Scientist: A tryptophan on one strand stands out at this site on the peptidase inhibitor family I36 protein from Streptomyces luteireticuli. The target sequence is MRVGFARLATCAGAVALLAGLSATSATATARVAPDSGDCRQGEFCLWDDADYQGRFGFFTSQVANLRQNGLNDNVSSVINKTDRSWCLYRDADFSGEYRVIRPGQWVPNLRNSTWGFNDMASSARPC

Our starting point is a 64-residue minibinder: NQKVENFRKEIKIDIKNMPIESEEDIISYAKYMKRMMKRHGISEEDIEELIKLIFELYEEKKKQ

Here is the predicted structure of the unmutated complex.
């Protein structure tokens, strides 16, 4: 499981298939990565500004409270590079109004009329 | 150049998987990718080539 706010790790271990899960969970302490906002395959990525800018967080599993990531009620853009739909919820713990981000979907601005969800997300999980 | 090839592969995967709803979606994507390519030191010549690839793949996808 990989949970990170920007700067992720170059989790080399994640790529190396270590037997067991290992792998890679490890702990390769993330070196300070460039602040690029680089969303990688298999990640669900959130930014606090539109157009994939600003504070960046990426997730490979559910996040019950985005406040711990500094993104609560500030998310403005989203990239879903996972093979699952993800639900962005208004309230923590997967509660309240939500929007579904389809596999492979890139959302440059949650404010637009399709989404109407800018600065509202507090939790997210595959759905 | 390995970095250029990594971006090329990523672009092909991204466009294949993306549910593109409008031209604005692909323009936003191209802007993001240009920023990432510049940050990774890709030459302007190669960036132009890869942006061209993005739009070629988008046009192919629209025909499907």

Colleague: That tryptophan is W106, and the binder's M18, Y29 and Y32 rest against it. All structures and binding outcomes here are computed, not measured.

Scientist: If D14R and M36T were the only differences from the starting design, our first parent, would binding stay the same?

Colleague: No, it is predicted to fall sharply. In the parent, D14 on helix 1 hydrogen-bonds to target Q41 and forms a salt bridge with K81, while M36 on helix 2 touches target S36. Arginine might repel K81, but the candidate has no reliable pose, and either swap could be responsible.

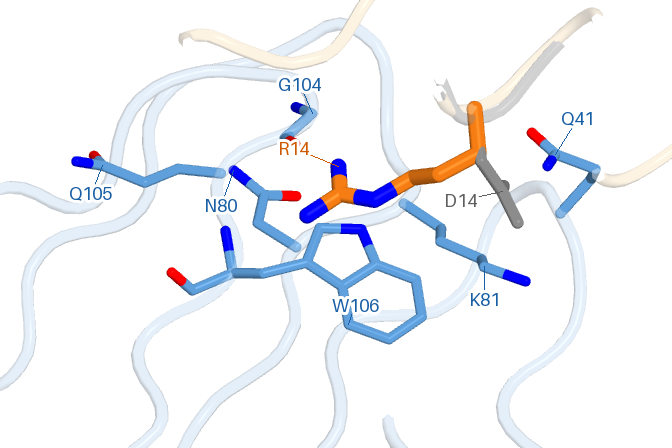
D14R, overlaid on the parent's pose near target Q41, K81 and W106, with the old side chain gray, the new one orange and target residues blue. Only one of the repeated predictions is pictured each time, with dashes for its possible hydrogen bonds; a bond that most other predictions lack is treated as absent in the text.

Scientist: What do E21D and Y32W do to complex formation?

Colleague: They are predicted to leave it about the same. In the binder's loop, D21 keeps the salt bridge to target R102. W32 gives up tyrosine's hydrogen bonds to the target backbone at G37 and C39, but still lies against Y52 and W106. A large aromatic ring may be enough there.

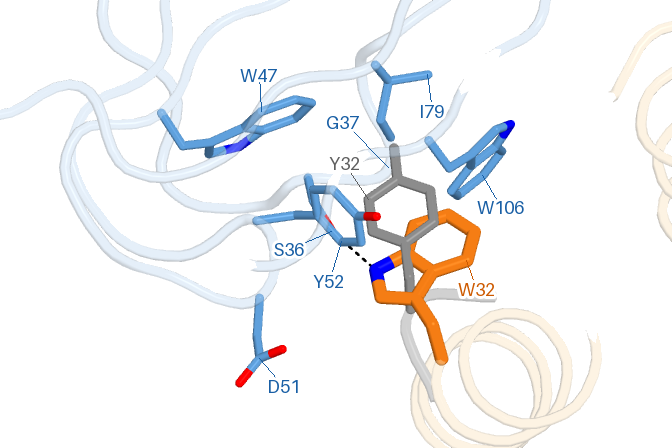
Y32W among target G37, Y52 and W106.

Scientist: Are E10T, D14M and Y29L expected to increase affinity?

Colleague: No, a large decrease is expected. Both helix 1 salt bridges to target K81 go, as do the side-chain hydrogen bonds to Q41. M14 meets target I79 and W106 instead, and L29 still touches W106, but the binder's loop loses R102. The swaps' effects can't be separated.

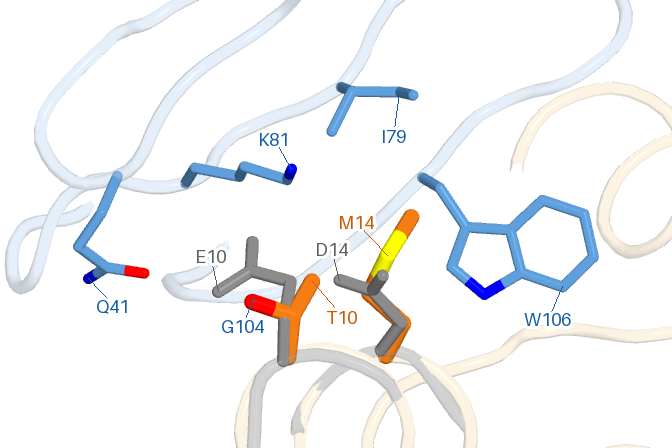
D14M and E10T near target Q41, K81 and W106, with the old binder overlaid on the new pose.

Scientist: With I13E alone, would binding hold steady?

Colleague: Yes, in the prediction. Either side chain only grazes target Q41, which probably explains the tolerance. Binder D14 loses its hydrogen bond to Q41 at no apparent cost.

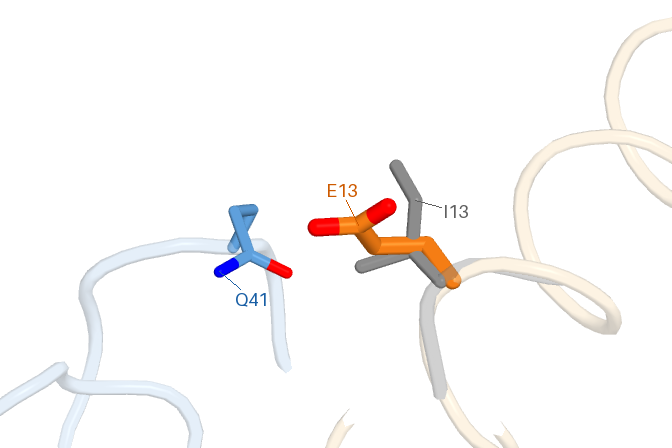
I13E beside target Q41.

Scientist: How does S28I affect complex formation?

Colleague: It is predicted to be disfavoured. Serine on helix 2 touches target P108, and isoleucine also reaches D51 and Y52. However, the binder's loop loses its contact with G104 and its salt bridge to R102. The added bulk may shift how the binder sits.

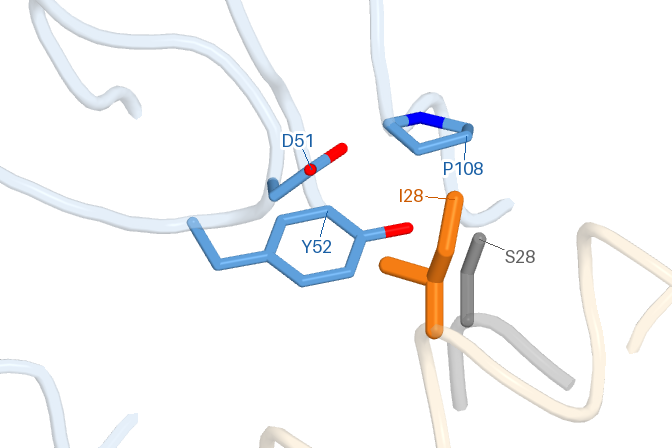
S28I near target D51, Y52 and P108.

Scientist: Should N17K, S28R and R39K raise affinity?

Colleague: No, a steep drop is expected. In the parent, N17 brushes target P103 and G104, S28 touches P108, and R39 touches S36. The candidate finds no dependable pose. Crowding at binder position 28 would fit the isoleucine result, though it isn't isolated here.

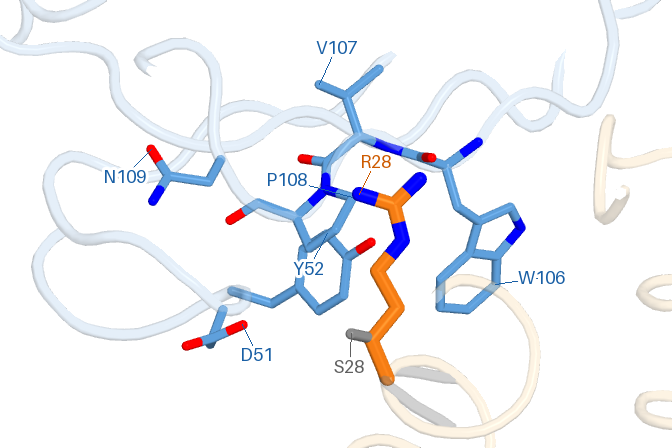
S28R, overlaid on the parent's pose near target D51, Y52 and P108.

Scientist: If D25E were the only difference, would binding be unchanged?

Colleague: No, it is predicted to increase, and this candidate becomes the parent. Aspartate on helix 2 has no lasting target contact. Glutamate, one methylene longer, reaches target P108, and binder E24 joins it. Since the charge is the same, reach is the likely explanation.

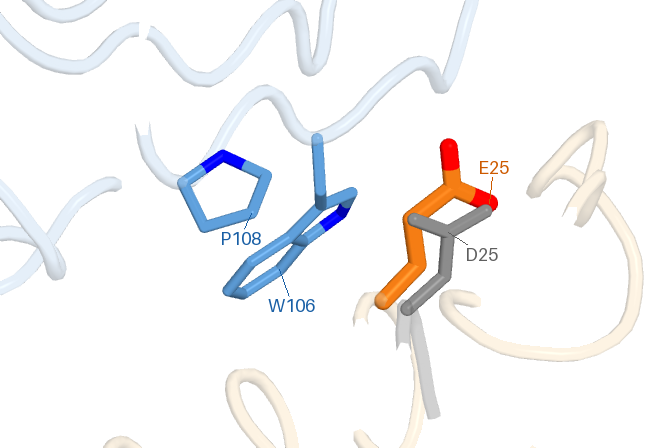
D25E near target W106 and P108.

Scientist: What does I15L mean for complex formation?

Colleague: It is predicted to be essentially unaffected. Neither of these similar hydrophobic side chains on helix 1 makes steady contact with the target.

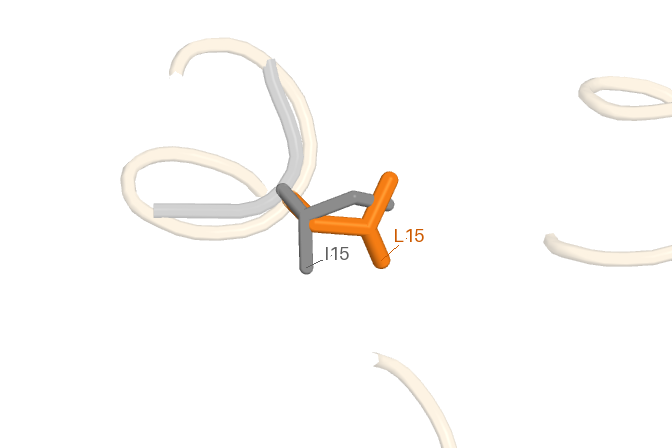
I15L, with no target residue close enough to draw.

Scientist: Is Y32I expected to improve affinity?

Colleague: No, a large loss is expected. Isoleucine touches target D51 and Y52, but loses W106 and the hydrogen bonds to the G37 and C39 backbone. Binder E24 and S28 also leave P108, and S28 loses a hydrogen bond it makes to D51 in this parent. Tryptophan was tolerated without tyrosine's hydrogen bonds, so the missing ring probably matters most.

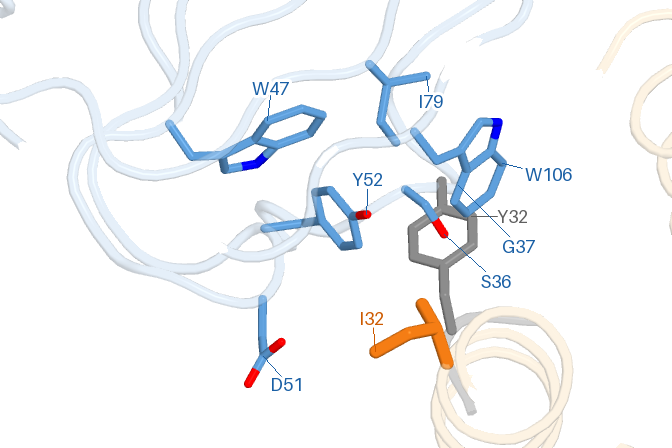
Y32I among target D51, Y52 and W106.

Scientist: Would binding stay the same with N17H and M18I?

Colleague: No, it is predicted to weaken greatly. H17 loses asparagine's faint contact with target P103 and G104. I18 still touches W106, yet binder P19 leaves R102 and G104, and D14 loses K81. A branched residue replacing flexible methionine may reshape the loop, though histidine could contribute too.

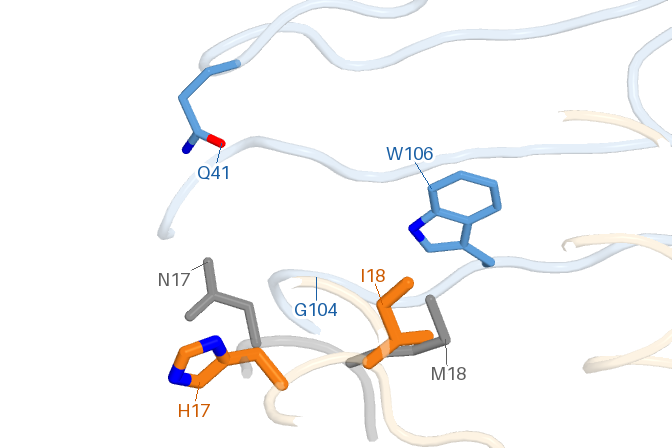
M18I and N17H near target Q41, G104 and W106.

Scientist: How do E21K and Y29F affect complex formation?

Colleague: Little change is predicted. K21 loses the salt bridge to target R102, while F29 stays against W106, and binder D14 gains contacts with Q41 and W106. The bridge and tyrosine's hydroxyl both look dispensable, unless the swaps offset each other.

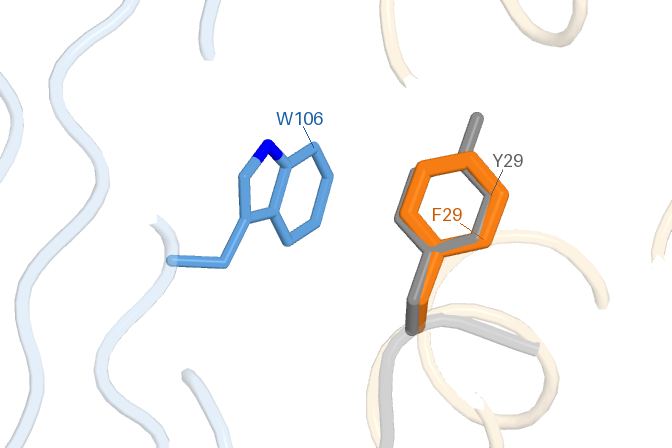
Y29F beside target W106.

Scientist: Are P19I and Y29F expected to increase affinity?

Colleague: Yes, an increase is expected, and both carry into the new parent. F29 again rests on target W106. I19 keeps proline's contacts with R102, G104 and Q105 and adds a backbone-to-backbone hydrogen bond with G104. Unlike proline, isoleucine has a backbone NH to donate. That is a plausible source of the gain, although P19I isn't tested alone.

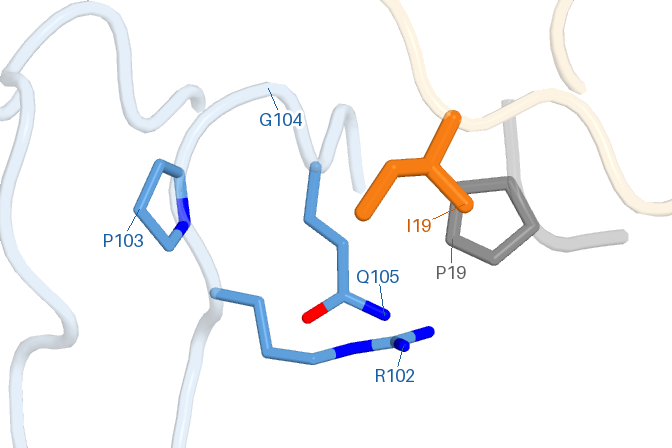
P19I alongside target R102, G104 and Q105.

Scientist: If R39K were the only difference, would binding hold?

Colleague: Yes, it is predicted to stay about level. Lysine keeps arginine's hydrogen bond to the backbone of target S36, though it loses contact with D35. Either long, positive side chain seems to serve.

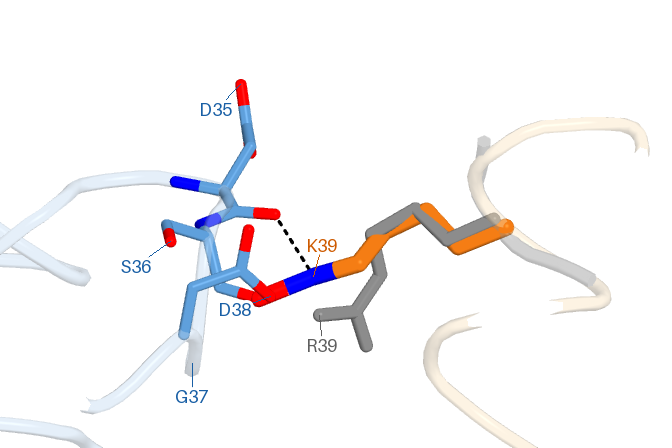
R39K near target D35, S36 and D38.

Scientist: What do N6D, I13E and M36R do to complex formation?

Colleague: It is predicted to be favoured, and this candidate becomes the parent. Binder position 6 stays clear of the target, and 13 still only skims Q41. Where methionine lay against target G37 and D38, R36 forms a salt bridge with D38, as binder R39 now does too. Pairing charges with this acidic loop is the likeliest explanation, but M36R isn't isolated.

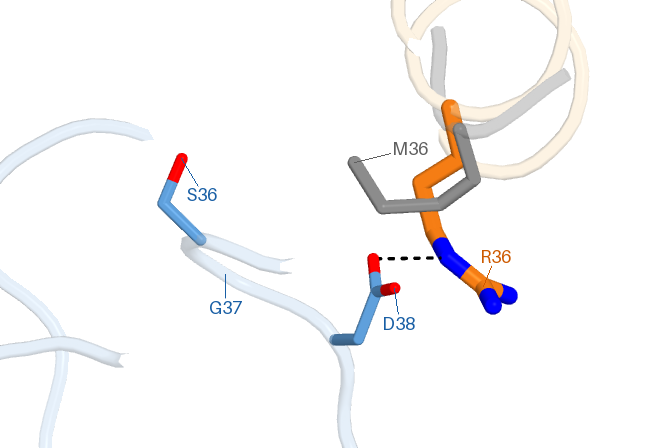
M36R near target S36, G37 and D38.

Scientist: Should E25W and S28V raise affinity?

Colleague: No, a large decrease is expected. W25 has no stable target contact. V28 touches target D51 and Y52 but cannot make serine's hydrogen bond to D51. Binder positions 24, 25 and 28 all lose P108, and H40 loses hydrogen bonds to P34 and D35. Either swap could be unseating helix 2.

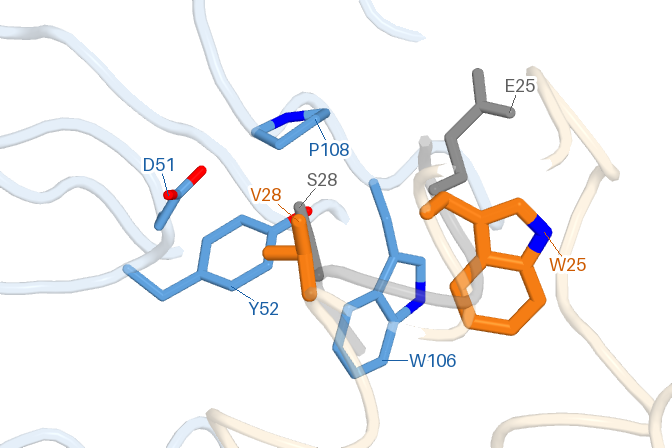
S28V and E25W near target D51, Y52 and P108.

Scientist: With E10V alone, would binding stay the same?

Colleague: Yes, roughly, according to the prediction. Valine loses the salt bridge to target K81, and binder R36 ends up near that like charge. The contacts don't explain why this costs so little, though binder D14 still pairs with K81.

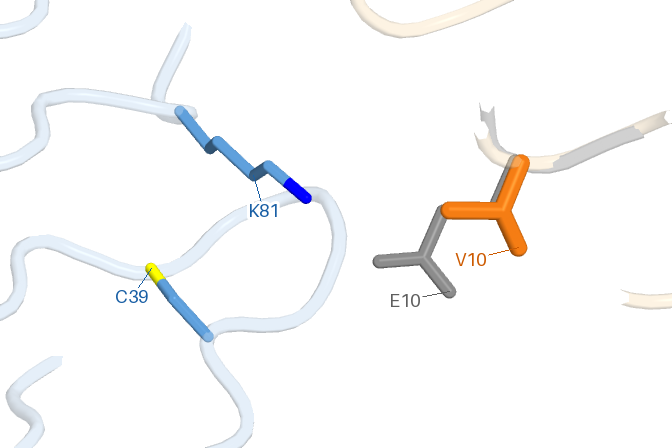
E10V near target C39 and K81.

Scientist: Which design comes out best overall?

Colleague: The one carrying N6D, I13E, P19I, D25E, Y29F and M36R. It is predicted to bind far better than the start, with a confidently modelled interface. Its sequence is NQKVEDFRKEIKEDIKNMIIESEEEIISFAKYMKRRMKRHGISEEDIEELIKLIFELYEEKKKQ

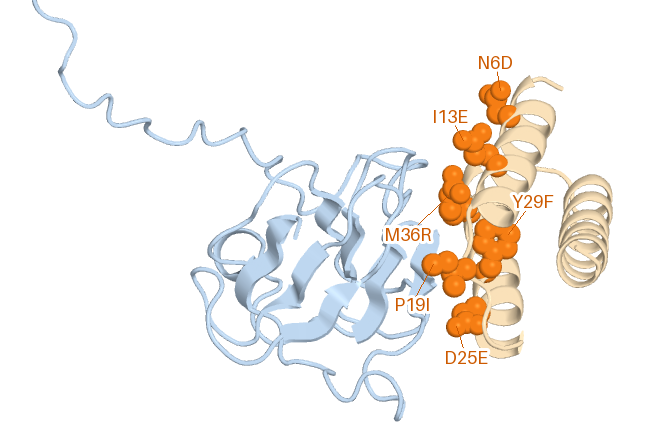
The whole final complex, with the target pale blue, the binder pale orange and side chains that differ from the start as orange spheres.

Scientist: So what does this target want from a binder?

Colleague: The predictions favour covering target W106 with binder M18, F29 and especially a large aromatic at 32, which also meets Y52. They favour glutamate at 25 to reach target P108, and a small serine at 28 beside D51. With less certainty, since these come from combined swaps, they favour a residue at 19 whose backbone can bond to target G104, and arginine at 36 facing D38. Arginine or lysine suits 39.

Keeping the acid at binder position 14, opposite target K81, looks prudent, while 10, 13, 15 and 21 appear more forgiving. The predictions argue against losing the ring at 32 or adding bulk at 28, and suggest caution in changing 17 and 18 together.